Nanobody variants against fibroblast growth factor 2

Target, fibroblast growth factor 2: MAAGSITTLPALPEDGGSGAFPPGHFKDPKRLYCKNGGFFLRIHPDGRVDGVREKSDPHIKLQLQAEERGVVSIKGVCANRYLAMKEDGRLLASKCVTDECFFFERLESNNYNTYRSRKYSSWYVALKRTGQYKLGPKTGPGQKAILFLPMSAKS

Starting nanobody, numbered sequentially along the chain: EVQLVESGGGLVQPGGSLRLSCAASGYDIEYHSQSWVRQAPGKGLEWIGHIDDRGSVGYNPSLKSLVTISRDNSKNTLYLQMNSLRAEDTATYYCATSIVTHSIAGILKWGQGTTVTVSS

Backbone model:
């Protein structure tokens, strides 16, 4: 027999639960460290997206914000731009939030997160071993390129 | 499989103390943020606080004097110490993996909960 807590998983309210979470407490910036090559995801002021290993680079400071359950936007703090997956699989960062700026965030059992485009749901945010981003159509489950560790950027 | 299991709940007298535990498996808590959240009967969810990957803790200001969040990375376990408990602290207490965001929607996984009852 399954334990009562397992068979009766709590029904979490979907209402204004954010009201119980003070808004300012979750603004801490993150760095997204890619397992493939050890690059931090970087959003440039002009909207280009790549990776860099330098921990002091100001453009690896990111704000992840939950838009709905399991869905985040990823904003470059310095660039003030939102990561977007385009219809041709390019990654770029937009000044305006659009439906291309949302990603399913999933904690994998290997300690890393993946960020899968909500609009183009077969494609992932990814960095190649060169530090360049990987085109969405070339991404898929099981690749190191899609694995990111969200590290605190408070320093 | 990522799992969070809370324990340590039970009946406690007003003014008493309890320490809740949250055993994590399937990932290492050291690399992620975790939160404690509670739900009193008939009420909405209330955030208690979080601990981030660097060990830095943030608390709900209304509960800050009553609670302490800590962790033991070698046991992959998160803790909530509660002191000076009152009847209004009666609730089901959950641990969760959370991204550092300001909403429940940012929580990736929840535990099953452990019930704390504060009663004479």
């Amino acid at each position: 027999m399954a334990a009562g807590s397992i068979t009766t998983l709590p029904a979490l309210p979907e209402d204004g639960g954010s009201g119980a979470f003070p808004p300012g407490h979750f603004k801490d910036p993150k760095r997204l460290y890619c397992k493939n090559g050890g690059f931090f995801l970087r959003i440039h002021p002009d909207g280009r997206v790549d990776g860099v290993r330098e921990k002091s680079d100001p453009h690896i400071k990111l704000q992840l914000q939950a838009e709905e359950r399991g869905v985040v936007s990823i904003k470059g703090v310095c660039a003030n731009r939102y990561l977007a997956m385009k219809e041709d699989g390019r990654l770029l960062a937009s000044k305006c939030v659009t439906d291309e700026c949302f990603f399913f965030e999933r904690l994998e059992s290997n300690n890393y997160n993946t960020y899968r485009s909500r609009k183009y749901s077969s494609w992932y945010v990814a960095l190649k071993r060169t530090g360049q981003y990987k085109l969405g159509p070339k991404t898929g489950p099981g690749q190191k390129a899609i694995l990111f560790l969200p590290m605190s950027a408070k320093s | 499989e990522v799992q969070l299991v809370e324990s340590g709940g039970g009946l406690v007298q007003p003014g008493g103390s309890l320490r809740l535990s949250c055993a994590a498996s399937g990932y290492d808590i050291e690399y992620h943020s975790q939160s404690w959240v509670r739900q009193a009967p008939g009420k909405g969810l209330e955030w208690i606080g979080h601990i981030d990957d660097r060990g830095s803790v943030g608390y709900n200001p209304s509960l800050k004097s009553l609670v302490t969040i800590s962790r033991d990375n070698s046991k992959n376990t998160l803790y909530l110490q509660m002191n000076s408990l009152r009847a209004e602290d009666t609730a089901t207490y959950y641990c969760a993996t959370s991204i550092v965001t300001h909403s429940i929607a940012g929580i990736l996984k929840w535990g099953q909960g452990t019930t704390v009852t504060v009663s004479s």

Structures and binding changes alike are computed predictions for each variant, not measurements.

1. Y27F+L108F changed the binder's Tyr27 in CDR1, which rested on target Leu107, and its Leu108 in CDR3, which lay against target Glu105. The design came out behind the start in the prediction, so the start remained the running best. No reliable binding arrangement emerged. Either the lost hydroxyl at 27 or the added bulk at 108 could have been responsible.

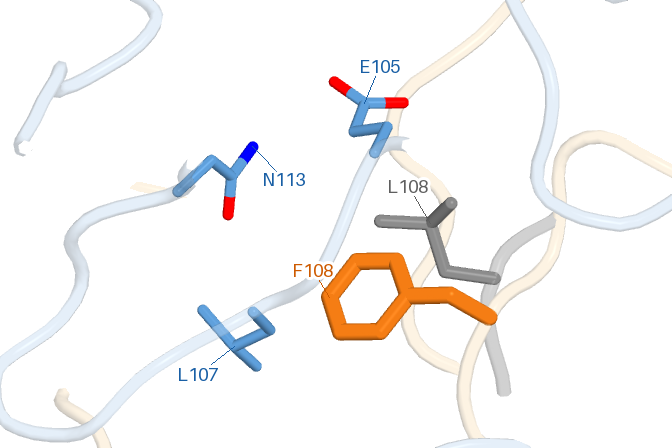
L108F near target Glu105, Leu107 and Asn113, with the old side chain gray, the new one orange and target residues blue. In every panel, a dashed line is a polar contact in that particular model; the text counts only contacts that most of the models share.

2. V100M+S103G altered two CDR3 residues: Val100, which grazed target Leu64, and Ser103, which brushed target Phe21 and Ala66. The prediction put this pair behind the running best. The binder's placement was uncertain, though a longer side chain or a more flexible backbone may have unsettled the loop.

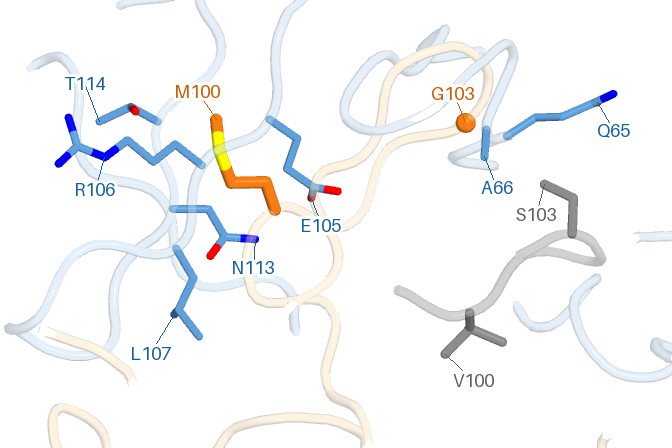
V100M+S103G overlaid on the earlier pose, near target Gln65, Ala66 and Glu105.

3. Y27P+D52N replaced binder Tyr27, which touched target Leu107, and CDR2's Asp52, which sat near the like charge of target Asp28. This design finished behind in the prediction. It could not be placed with confidence. Proline restricts the backbone, which might have outweighed any relief of repulsion, but the aspartate may also have been useful.

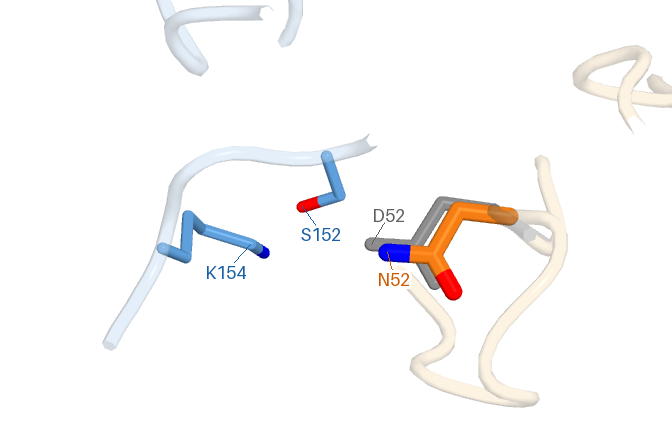
D52N overlaid on the earlier pose, with target Ser152 and Lys154.

4. Y27F+T101F put phenylalanine in place of binder Tyr27, beside target Leu107, and of CDR3's Thr101, in faint contact with target Phe26. The starting design stayed ahead in the prediction. The variant's contacts were unresolved. Y27F had now appeared in two losing designs, but with a partner swap each time, so its own effect was unknown.

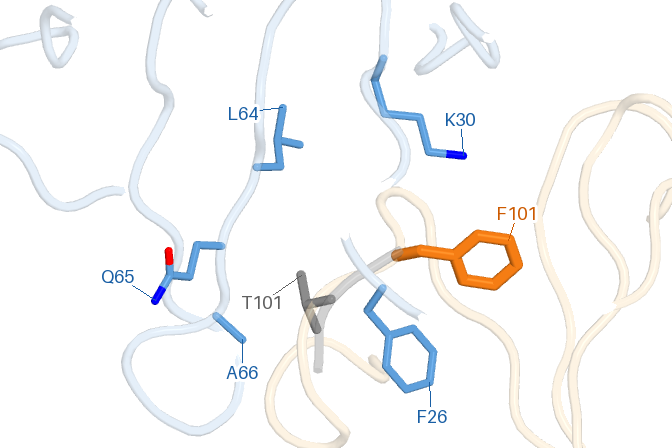
T101F superimposed on the earlier pose, among target Phe26, Lys30 and Leu64.

5. R54Y+S56G changed CDR2, where Arg54 leaned on target Ser152 and Ser56 had no lasting contact. In the prediction, the pair fell behind the running best. There was no dependable structure to show whether trading a positive charge for a ring, or loosening the backbone with glycine, mattered more.

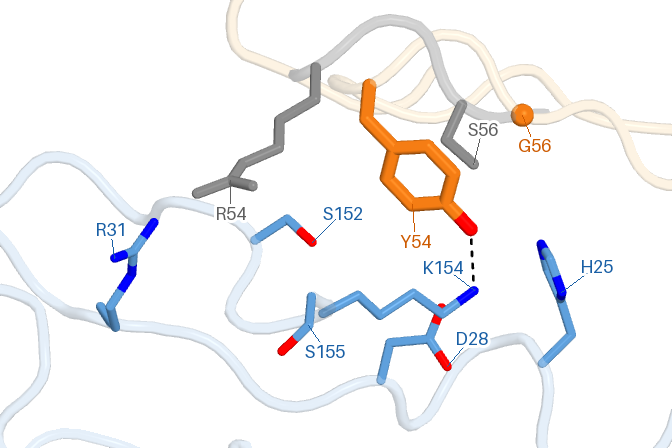
R54Y+S56G with target Asp28, Arg31, Ser152 and Lys154.

6. I107F was a single swap at binder Ile107, a CDR3 residue without a consistent partner on the target. It came out ahead in the prediction and became the running best. The new ring lay against target Phe21. The binder also shifted, and its Asp53 lost a salt bridge to target Lys30 and its packing against target Ser152. The larger aromatic side chain probably reached a nonpolar surface that isoleucine had missed, repaying those losses.

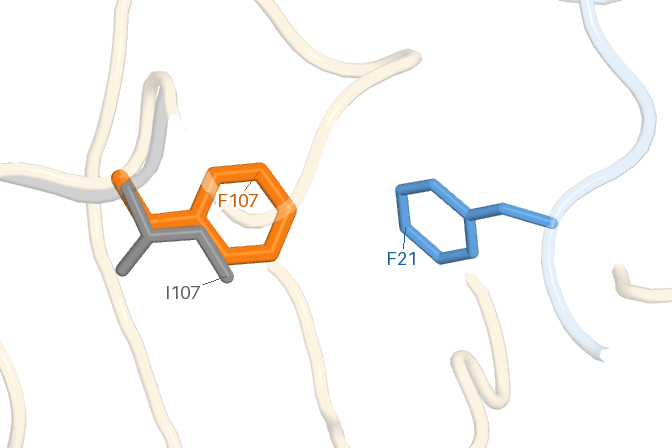
I107F beside target Phe21.

7. H32R+T101R introduced two arginines into the design carrying I107F. CDR1's His32 had touched target Leu107, Asn111 and Pro150 and hydrogen-bonded to the Asn111 backbone, while binder Thr101 had bonded to the backbone of target Phe26. The prediction left this design far behind. Its position on the target was unclear. Long, charged side chains may fit poorly where compact polar ones approach the target's backbone.

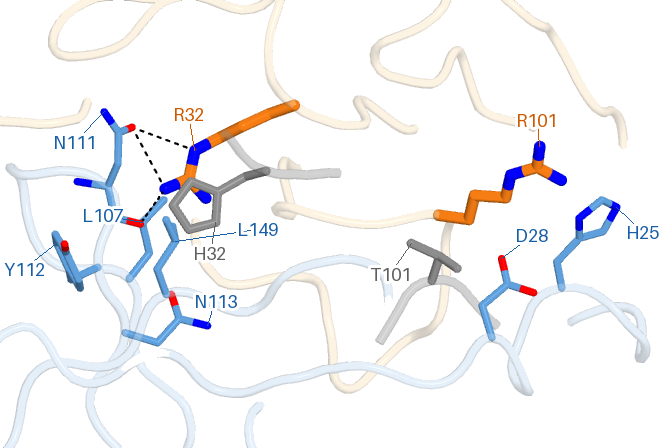
H32R+T101R with target Asp28, Leu107 and Asn111.

8. H32F+I99W exchanged binder His32, with those same contacts around target Asn111, and CDR3's Ile99, which nestled among target Lys30, Leu64, Glu105 and Pro150. The result trailed the running best by a wide margin in the prediction. No trustworthy complex was obtained. Phenylalanine cannot make histidine's side-chain hydrogen bond, and tryptophan needs much more room than isoleucine, so either could explain the loss.

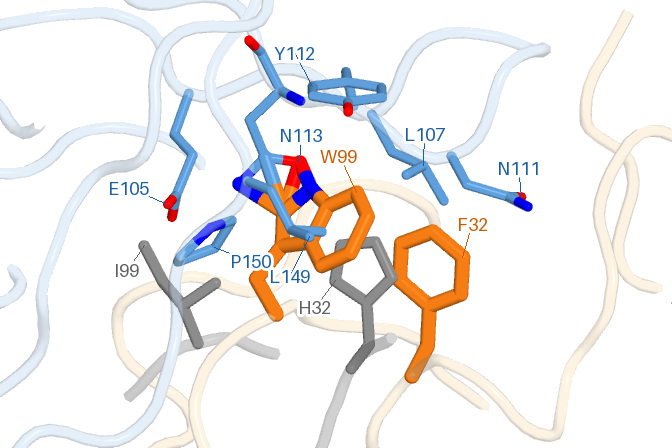
H32F+I99W with target Glu105, Leu107, Asn111 and Pro150.

9. D28T+R54Q removed two binder charges. CDR1's Asp28 had pressed against target Asn111 and hydrogen-bonded to it through both backbone and side chain, and CDR2's Arg54 had touched target Ser152 and Lys154. The design moved ahead in the prediction, and both swaps joined I107F in the running best. Thr28 kept the hydrogen bonds, and Gln54 still met target Ser152. Binder Asp53 regained its packing on that serine and binder Asn60 reached target Pro22, while binder His32 lost target Leu107 and Pro150. Removing a positive charge near target Lys154 may have helped, although neither swap was tested alone.

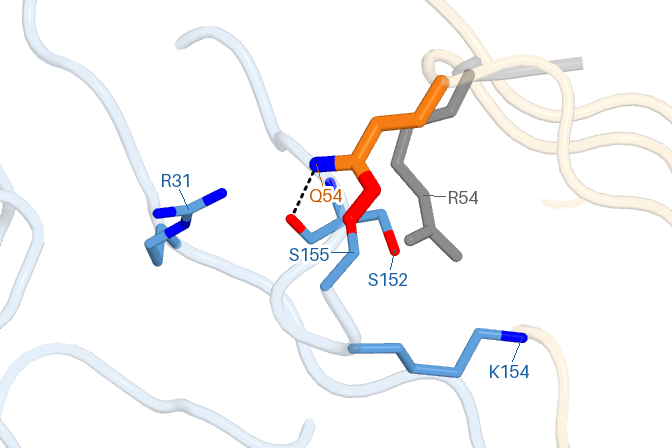
R54Q with target Arg31, Ser152 and Lys154.

10. D52L replaced binder Asp52, which lay near the negative charge of target Asp28 while touching and hydrogen-bonding to target Ser152. This swap came out far behind in the prediction. Leu52 rested against target Asp28 without the Ser152 contacts, and binder His32 recovered its contact with target Leu107. The aspartate's polar interactions were probably worth more than the repulsion cost, and leucine offered nothing to replace them.

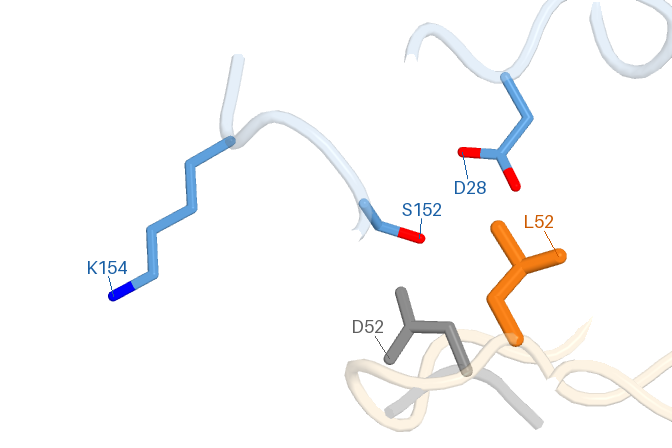
D52L with target Asp28, Ser152 and Lys154.

11. D53S+I99L shortened binder Asp53, which touched target Met151 and Ser152 and hydrogen-bonded to the latter's backbone, and reshaped binder Ile99, next to target Glu105. The running best remained far ahead in the prediction. The variant had no well-defined placement. Serine may have been too short to keep the bond, or leucine's different branching may have fitted poorly.

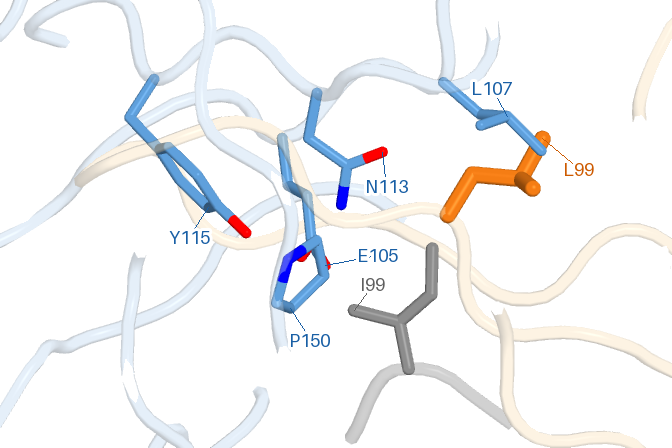
I99L laid over the earlier pose, with target Glu105, Tyr115 and Pro150.

12. T97Y+I99D changed CDR3's Thr97, which only skimmed target Leu107, and Ile99, which contacted target Glu105. The prediction placed the design a long way behind. Its new contacts could not be assigned. An aspartate near that glutamate might have been repelled, and tyrosine might have crowded the base of the loop.

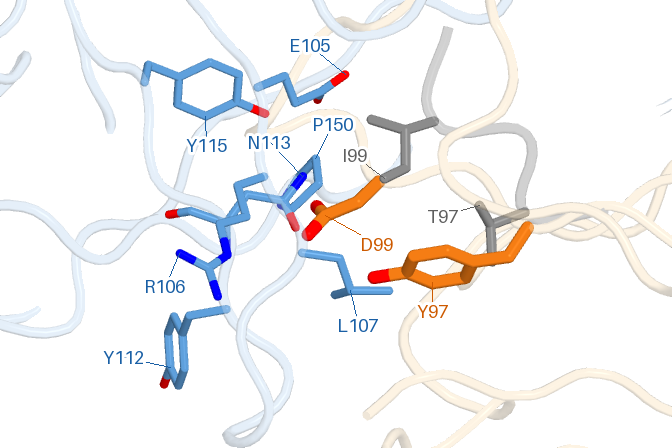
T97Y+I99D overlaid on the earlier pose, with target Glu105, Leu107 and Pro150.

13. I104E+A105L altered neighbors in CDR3. Ile104 had lain against target Phe21, and Ala105 had touched target Gly16, sharing a backbone hydrogen bond with it. This pair landed far behind in the prediction. No convincing arrangement was found. A charge beside a phenyl ring was a plausible cost, as was extra bulk where the two backbones met.

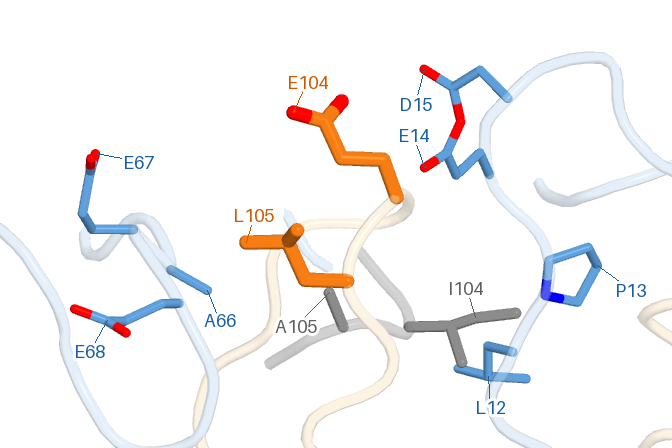
I104E+A105L with target Leu12, Pro13, Asp15 and Glu68.

14. Y27L+I99H replaced binder Tyr27, against target Leu107, and binder Ile99, against target Glu105. In the prediction this design came out ahead, and both swaps were carried into the running best. Leu27 kept the contact with target Leu107, suggesting that a ring was unnecessary there. His99 lay against target Pro150, and binder His32 gained a hydrogen bond to target Asn111. A modest polar ring may have suited the mixed polar and nonpolar surroundings of position 99, but the gain belonged to the pair.

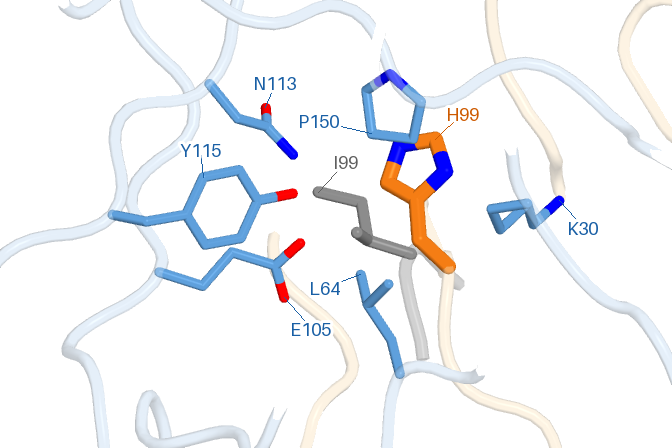
I99H among target Lys30, Leu64, Glu105 and Pro150.

15. D53F+K109Y put aromatic rings at binder Asp53, which still touched target Met151 and bonded to the Ser152 backbone, and at CDR3's Lys109, which had no persistent contact. The design dropped far behind in the prediction. Its binding geometry was uncertain. Losing the aspartate's hydrogen bond was one likely cost, though an effect of Tyr109 on the loop could not be excluded.

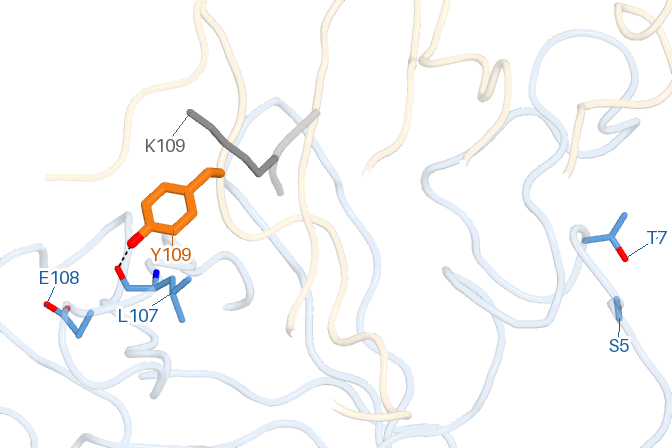
K109Y with target Ser5, Thr7, Leu107 and Glu108.

16. T101F+I104Y enlarged two CDR3 residues. Thr101 by now touched target Asp28 and hydrogen-bonded to target Gln63. Ile104 sat among target Leu12, Gly17, Ala20 and Phe21, with a backbone hydrogen bond to Gly17. The prediction ranked the variant far behind the running best. It gave no reliable contacts, but phenylalanine lacks threonine's hydroxyl, and tyrosine may have overfilled the space around position 104.

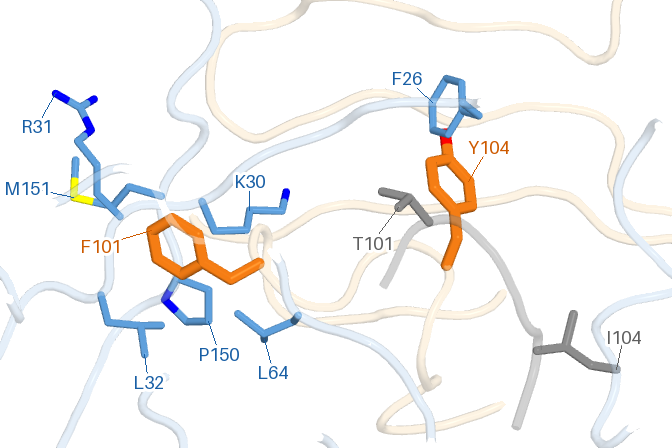
T101F+I104Y superimposed on the earlier pose, with target Phe26, Lys30 and Leu64.

17. D53F+T101R replaced binder Asp53, at target Met151 and Ser152, and binder Thr101, at target Asp28 and Gln63. A large gap opened in the prediction, with this design behind. Where it would sit was unresolved. Both swaps traded a short hydrogen-bonding side chain for a much larger one, which may have prevented a close approach.

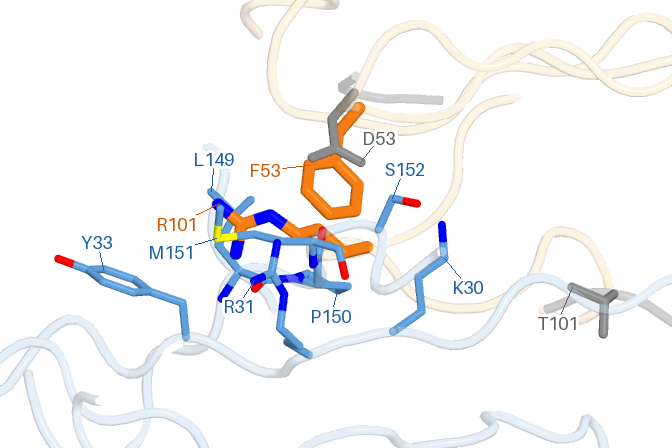
D53F+T101R laid over the earlier pose, with target Lys30, Arg31, Met151 and Ser152.

18. Y31L+D53P changed CDR1's Tyr31, which lay across target Asn111 and Leu149, and binder Asp53, with its bond to the backbone of target Ser152. The pair came out far behind in the prediction. No clear complex emerged. Leucine may have covered less of the target, while proline would have removed the side-chain bond and could have distorted CDR2.

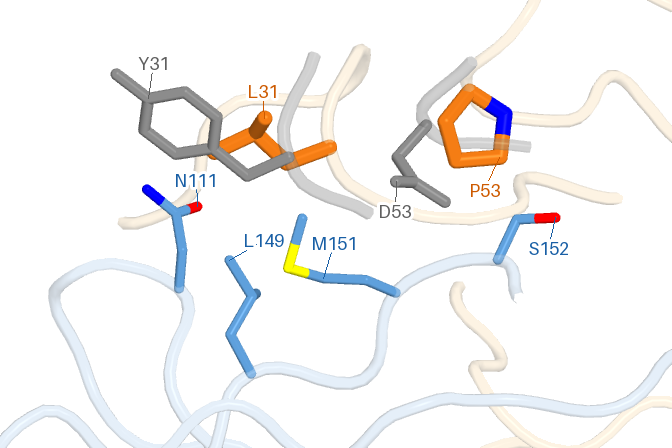
Y31L+D53P with target Asn111, Leu149, Met151 and Ser152.

The overall best was design 14, carrying Y27L+D28T+R54Q+I99H+I107F. It came out far ahead of the start in the prediction, with a confidently modelled interface.

Its sequence: EVQLVESGGGLVQPGGSLRLSCAASGLTIEYHSQSWVRQAPGKGLEWIGHIDDQGSVGYNPSLKSLVTISRDNSKNTLYLQMNSLRAEDTATYYCATSHVTHSIAGFLKWGQGTTVTVSS

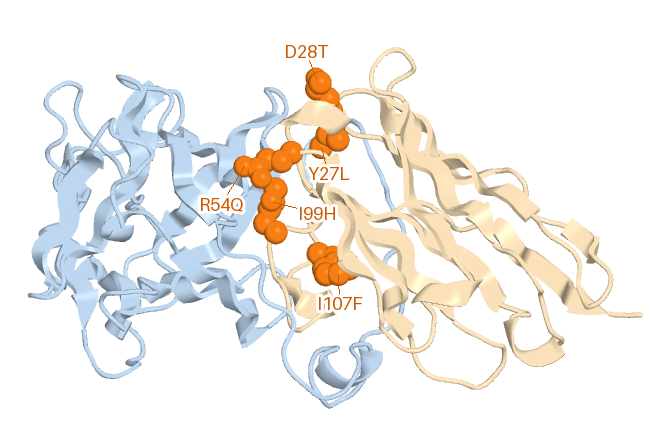
The whole final complex, with the target pale blue, the binder pale orange and side chains that differ from the start as orange spheres.

Around target Phe21, the predictions favored nonpolar side chains: binder Phe107, Ile104 and framework Trp47 all met this ring. I107F was the only gain traced to a single swap. Other framework residues extended the contact, with Leu45, Tyr94 and Trp110 on target Pro10 and Asn60 and Pro61 on target Pro22, though none was varied. Target Leu107 was likewise met by binder Val2, Leu27 and Leu108.

Around target Ser152 and Lys154, the predictions favored a polar CDR2, with Asp52, Asp53, Gln54 and Ser56 all making hydrogen bonds and Asp52 also forming a salt bridge to the lysine. At target Asn111, they favored hydrogen bonds from binder Thr28 and His32, beside the ring of Tyr31. In CDR3, the preferred design had histidine at 99 against target Pro150 and a small hydroxyl-bearing residue at 101 bonded to target Gln63.

The clearest change to avoid was leucine at binder position 52, where removing an apparent charge conflict also removed polar contacts. The predictions also disfavored designs that replaced binder His32 or Asp53, put large side chains at 101, or put a charge or a ring at 104. Those swaps always came in pairs, so they counted as cautions about each position, with their separate effects unknown.